# Editing a minibinder against TusB

The target is the sulfurtransferase complex subunit TusB from Methanomassiliicoccales.

Target sequence: MRSKLFIMLKSPHEFTGYDLVRSMGEGAPSAALLFEDAVLFAANAKKGKEIGSVVKDVYVIKDDWEARGLPLAMPGFKIVDYSEAVDLIMERFEQTITV

Starting binder: SKEEEEELEERIRAVRKQMRNQLNALLAAIQSDDDDEEAERLFNQLLEEVEESEDPVAQLFRDERYIVLEMLRRLLEYRMRERRRRRR

Computed backbone of the complex, before any changes:
Amino acid sequence: MRSKLFIMLKSPHEFTGYDLVRSMGEGAPSAALLFEDAVLFAANAKKGKEIGSVVKDVYVIKDDWEARGLPLAMPGFKIVDYSEAVDLIMERFEQTITV
Amino acid sequence: SKEEEEELEERIRAVRKQMRNQLNALLAAIQSDDDDEEAERLFNQLLEEVEESEDPVAQLFRDERYIVLEMLRRLLEYRMRERRRRRR
Repeated sequence: MRSKLFIMLKSPHEFTGYDLVRSMGEGAPSAALLFEDAVLFAANAKKGKEIGSVVKDVYVIKDDWEARGLPLAMPGFKIVDYSEAVDLIMERFEQTITV
Repeated sequence: SKEEEEELEERIRAVRKQMRNQLNALLAAIQSDDDDEEAERLFNQLLEEVEESEDPVAQLFRDERYIVLEMLRRLLEYRMRERRRRRR
């Protein structure tokens, strides 16, 4: 029942947390917030669909996204700045989990 | 009691809002071009408050505060390195 925000830092190549995200997010509104190399999920439609299938919403930190200069392959992912990320972590979700 | 639950929920919301405002003030200080010392001072102050707080309501947000502070630490370090490059 508690909404969960999953913080993701690892690239799609390195990420192994799908089972954890699916099991912890089951039965509750959940989202992922992508930092660092995890923003590459938004540039890879196959990997983006994989993470998008285990959470309701996917947010991408703008600064890390723009630094990599890639086109957005996942149009449903939402680009957010640092102020919006603070709101997500502190106000919009009841629990935050780094995976 | 229902009254006690409502008072606790209101206090939780108030503490969360205060913490959000503190973290946004740190963000604004980091994004300012003028004062790395103030940004570092405020970062260290907030980190100390997270580590030393004995308020059980504040402790509900301990993990979230650490996550935001780590994000902002990375931003602060990036900005300090960029400022040094511009001076060279």

All structures here were computed rather than measured, so read every effect on binding as a prediction.

## Step 1: R16E

The R16E variant was predicted to bind the target far worse than the starting design, which remained the running best. R16, in the binder's first helix, had rested against target E91. With glutamate there, the binder could not be placed reliably. A negative charge beside an acidic target residue is a plausible cause, though there were no trustworthy new contacts to confirm it.

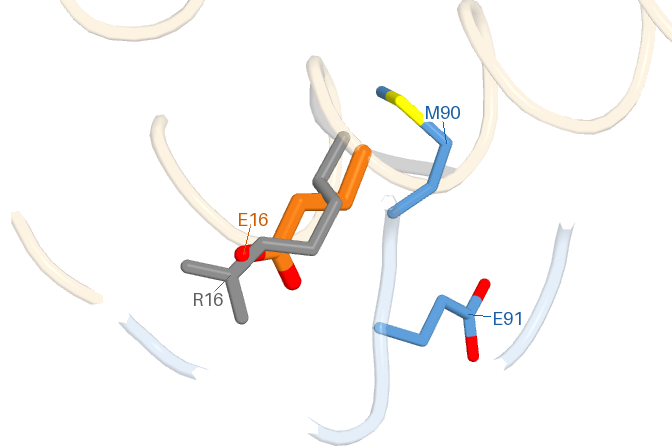
R16E laid onto the earlier pose near target M90 and E91, with the old side chain gray, the new one orange and target residues blue. Dashes in these pictures mark polar contacts in a single prediction; only those that persist from model to model count as bonds in the text.

## Step 2: E64F and I67Y

Versus the running best, the E64F and I67Y variant was probably a much weaker binder, and it was dropped. Both positions lie in the binder's third helix. E64 had touched target I89 and T96 and hydrogen-bonded to the T96 backbone, while I67 lay against target strand residues I7 and T96. The variant had no dependable pose. Two aromatic rings may have crowded this patch, but neither edit could be blamed individually.

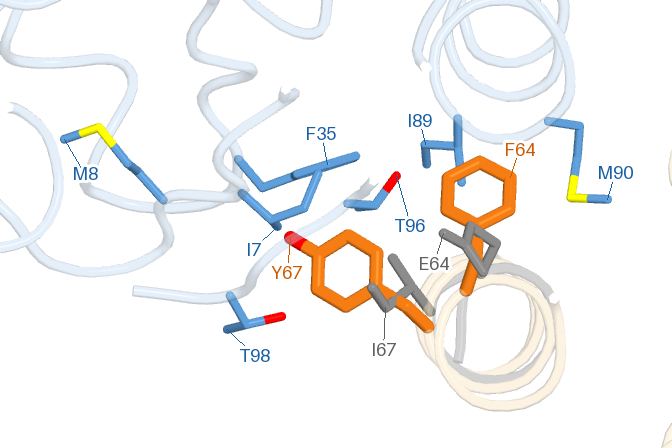
E64F and I67Y laid onto the earlier pose, near target I7, I89, M90 and T96.

## Step 3: R65I

R65I brought no real change in predicted affinity and was not kept. In the third helix, R65 had only grazed target M90. Isoleucine made a firmer nonpolar contact with that methionine, but binder E64 lost its hydrogen bond to the target's T96 backbone. The two changes may have offset each other.

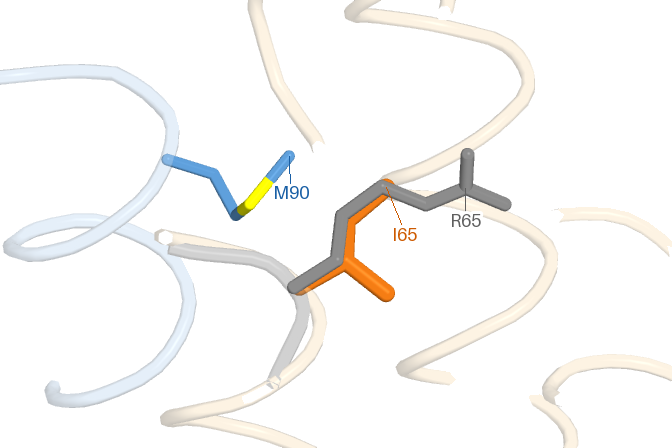
R65I beside target M90.

## Step 4: V68T

The computed outcome for V68T was a large loss, so valine stayed. V68, also in the third helix, had nestled against target I89 and M90, whereas threonine made only glancing contact with those residues and V86. Threonine is about the size of valine but trades a methyl for a hydroxyl, which probably suited this greasy face of the target helix poorly.

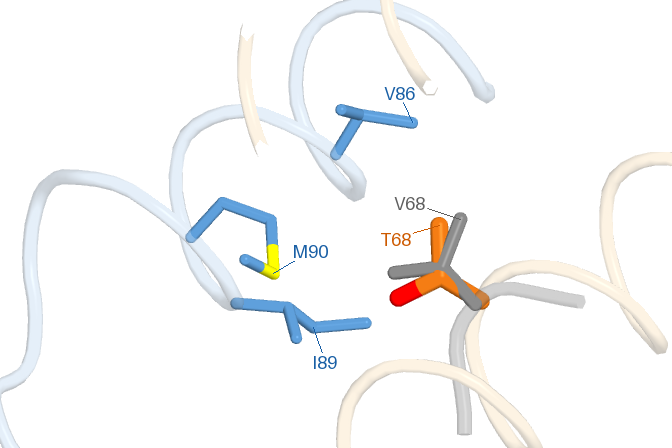
V68T with target V86, I89 and M90.

## Step 5: L75I

For L75I, the predicted verdict was strongly unfavorable, and the edit was discarded. Farther along the third helix, both leucine and isoleucine touched target Y82, but binder M71 lost its contact with target A85. Isoleucine branches closer to the backbone, which may have disturbed the neighboring fit. The contacts alone hardly explained so large a drop.

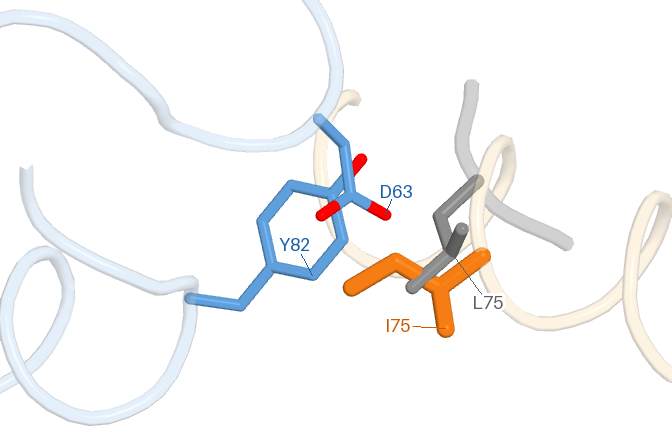
L75I with target D63 and Y82.

## Step 6: R20A

The binding outlook for R20A was likely neutral, and the starting design remained the running best. R20, in the first helix, had formed salt bridges with target D87 and E91. Alanine gave those up but still touched E91, and binder R16 gained hydrogen bonds to the backbone of target E91 and F93. Either the salt bridges were worth little or R16 made up for them.

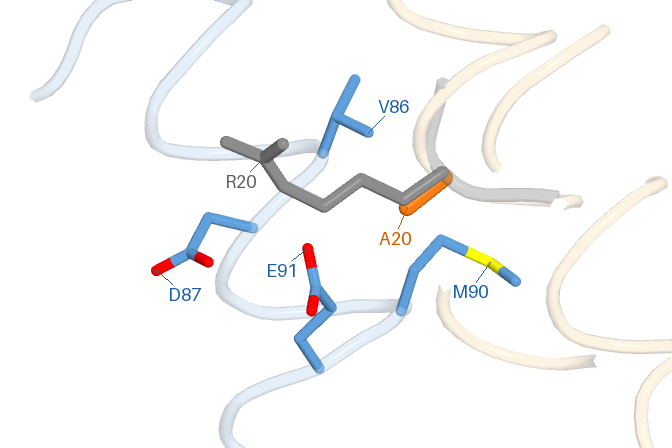
R20A with target V86, D87, M90 and E91.

## Step 7: L27Y and L75Y

The L27Y and L75Y variant was modelled as binding worse and was set aside. In the first helix, Y27 kept leucine's contact with target Y82 but lost S83. Y75 also kept Y82 and reached target D63 with a hydrogen bond.

Elsewhere, binder R20 and L23 picked up target V86, and binder F61 met M90. However, binder E64 let go of target T96, hydrogen bond included, and binder V68 lost M90. The larger rings may have shifted the binder, though their separate effects were unknown.

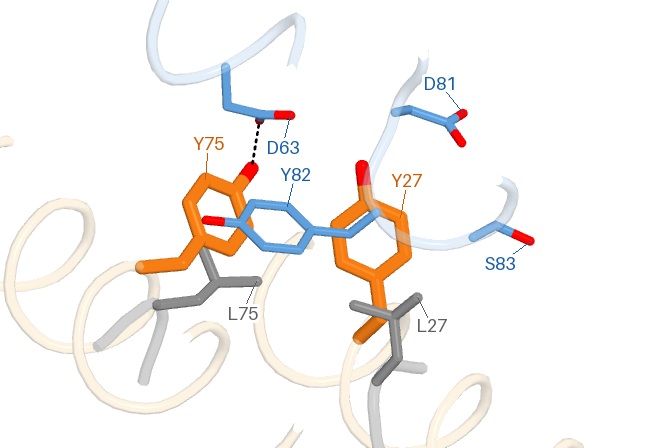
L27Y and L75Y with target D63, D81, Y82 and S83.

## Step 8: F43H and R65A

Versus the running best, the F43H and R65A variant was probably the stronger binder, and both edits were carried forward. Position 43, in the second helix, had no lasting target contact with either side chain. Position 65 only brushed target M90, before and after. The visible gain was a salt bridge between binder R16 and target E91. Any benefit therefore seemed indirect, and neither edit could be credited alone.

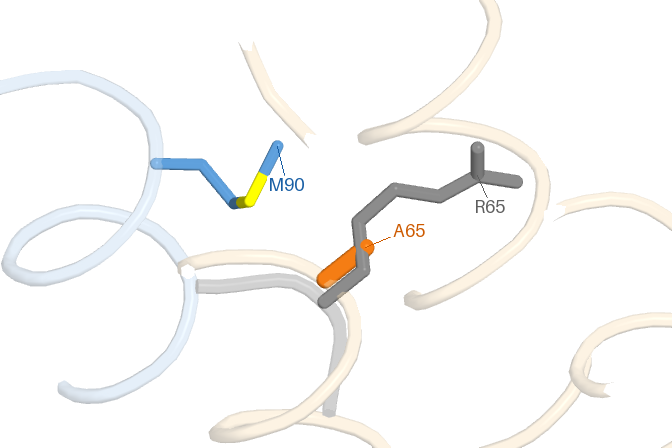
R65A beside target M90.

## Step 9: N24M

N24M gave a gain in predicted affinity and joined the running best. In the first helix, N24 had scarcely reached target S83 and V86. Methionine settled against both, and binder V68 also gained contact with V86. Binder R16 and R20 both lost their salt bridges to target E91, suggesting that covering V86 with a flexible, nonpolar side chain mattered more than those charge pairs.

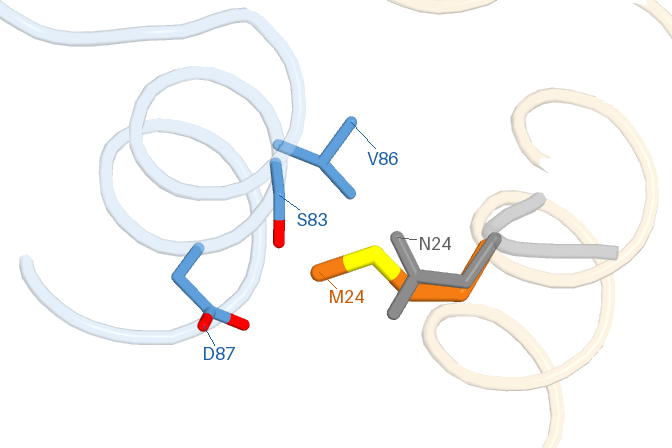
N24M with target S83, V86 and D87.

## Step 10: K17E and R20Q

The computed outcome for K17E with R20Q was a wash, and neither was kept. K17, in the first helix, had skimmed target E91, while E17 made no steady contact. Q20 retained arginine's contact with target M90 but lost E91 and the salt bridge to D87.

Binder M24 moved from target S83 and V86 to M90, which binder E64 also picked up. Binder R16 traded M90 for a hydrogen bond to the target's I89 backbone. As with R20A, arginine at position 20 looked dispensable.

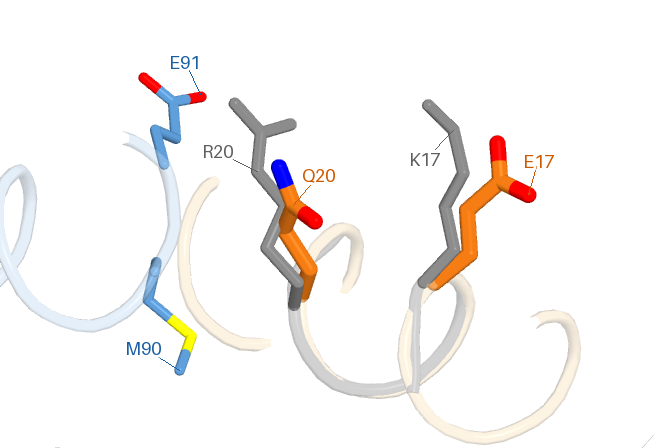
K17E and R20Q near target M90 and E91, with the old binder laid onto the new pose.

## Step 11: L27I

The predicted verdict on L27I was heavily unfavorable, so leucine stayed. Isoleucine held on to target Y82 but lost S83. Along the same helix, binder R20 lost close contact with target M90 and E91, and binder L23 with M90. New contacts from binder F61 to M90 and binder L72 to Y82 apparently did not compensate. Leucine's particular shape may have helped seat the first helix.

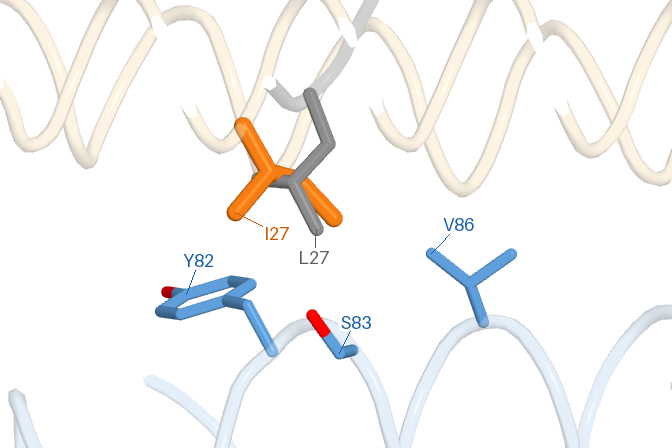
L27I with target Y82, S83 and V86.

## Step 12: E64R

The binding outlook for E64R was probably neutral, leaving the running best unchanged. Arginine replaced glutamate's hydrogen bond to the target's T96 backbone with bonds to the backbone of I89, F93 and E94. It touched target I89 and M90, and binder R16 gained contact with target E91. It also brought a positive charge close to target R2, which may have cancelled any benefit.

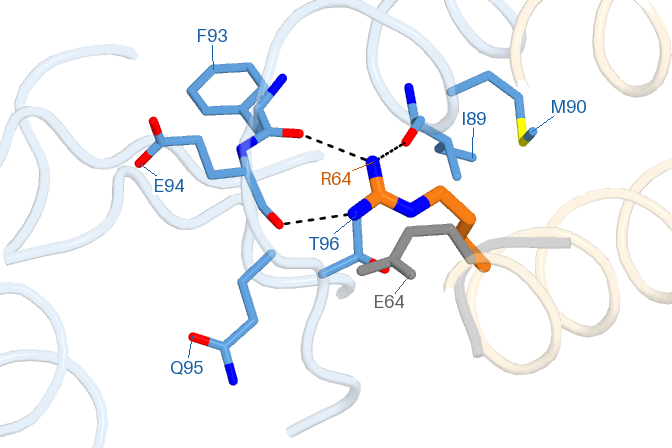
E64R with target I89, M90, F93, E94 and T96.

## Step 13: E64W

The E64W variant was expected to bind far worse and was dropped. Tryptophan lay against target I89, M90 and E94 and hydrogen-bonded to T96, while binder R20 regained its salt bridge with target E91. Those contacts did not explain the loss. Since glutamate and arginine were both tolerated, this spot may prefer a flexible polar side chain to a rigid ring.

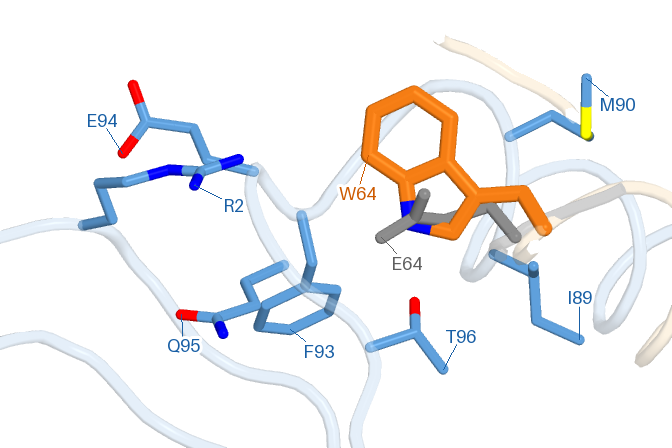
E64W with target R2, I89, M90, E94 and T96.

## Step 14: V68L

Versus the running best, V68L was probably a much weaker binder, and it was not kept. Leucine touched target V86, I89 and M90 just as valine had, but binder E64 lost its hydrogen bond to the target's T96 backbone. R65I had lost that bond without harm, so crowding from the extra bulk seemed a likelier cause than the missing bond alone.

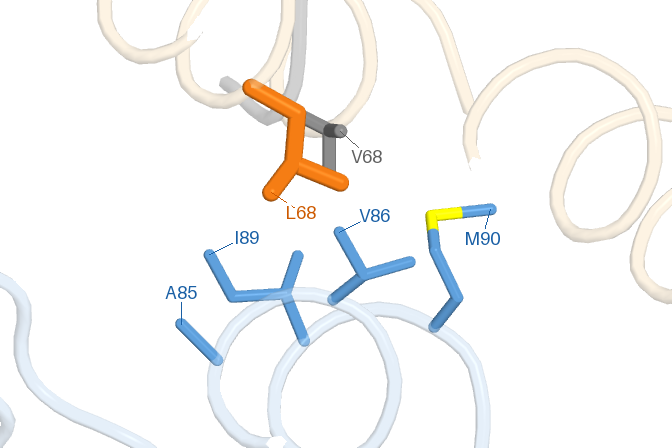
V68L with target A85, V86, I89 and M90.

## Step 15: V68A

V68A produced a gain in predicted affinity and became part of the running best. Alanine kept only target I89 among valine's partners, and binder E64 lost its own contact with I89. In return, binder R16 hydrogen-bonded to the target's I89 backbone, the backbone of binder K17 bonded to target E91, and binder L23 reached target V86.

The smaller side chain may have let the first helix settle closer. Together with the threonine and leucine results, this pointed to a tight, nonpolar site.

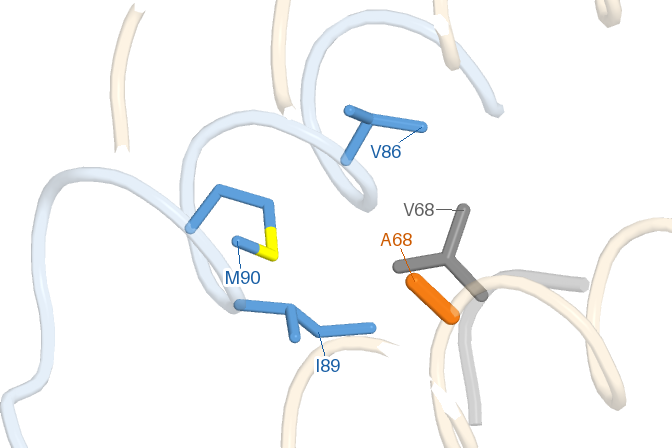
V68A with target V86, I89 and M90.

## Step 16: L27F

The computed outcome for L27F was a large loss, and the edit was dropped. Leucine had rested against target Y82 and S83, but with phenylalanine no reliable binding pose emerged. The ring may have been too bulky for the site. Isoleucine had also fared badly, as had the paired edit containing tyrosine, so shape appeared to matter beyond simply being hydrophobic.

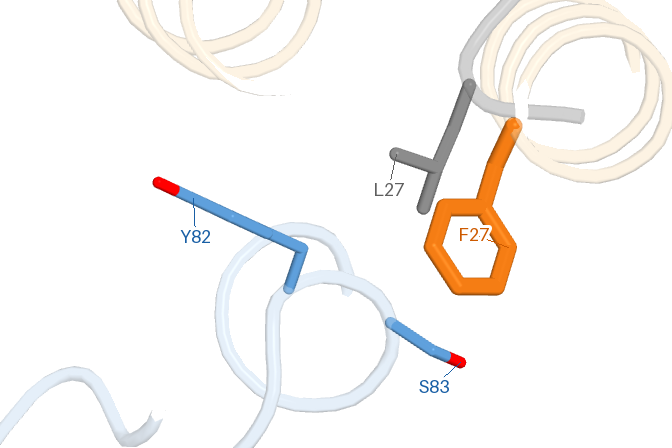
L27F with target Y82 and S83.

## The final design

The best design overall carried N24M, F43H, R65A and V68A, and was predicted to bind far better than the start, with a confidently modelled interface.

Final binder: SKEEEEELEERIRAVRKQMRNQLMALLAAIQSDDDDEEAERLHNQLLEEVEESEDPVAQLFRDEAYIALEMLRRLLEYRMRERRRRRR

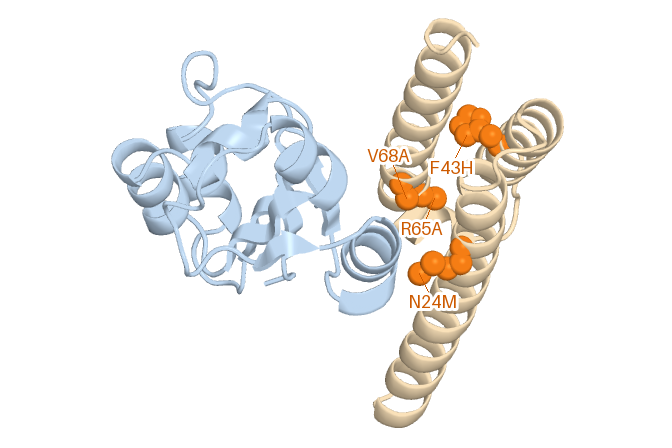
The final complex, with the target pale blue, the binder pale orange and the side chains that differ from the start as orange spheres.

## What this target wants

The predictions favor nonpolar coverage of the target helix running from Y82 to E91. Binder M19, L23 and F61 gathered around target M90, and M71 spanned target F35, Y82, A85, V86 and I89, though these positions were never edited. Methionine was favored over asparagine at binder position 24, over target S83 and V86. Position 68, facing target I89, did best small and nonpolar. Leucine was preferred at 27 and 75, both against target Y82.

Beside that helix, the predictions favor polar side chains that can reach the target's backbone. Binder R16 bonded to the end of the helix and the following loop, while E64 bonded to the strand at T96, with binder I67 alongside. Arginine served about equally well at 64, and the salt bridges from position 20 appeared optional. H43 and A65 were favored as a pair, for reasons that remained unclear.

The models argue against a negative charge at binder position 16, tryptophan at 64, added bulk or polarity at 68, isoleucine at 27 or 75, and phenylalanine at 27. Against this target, a good fit was predicted to count for more than extra contacts.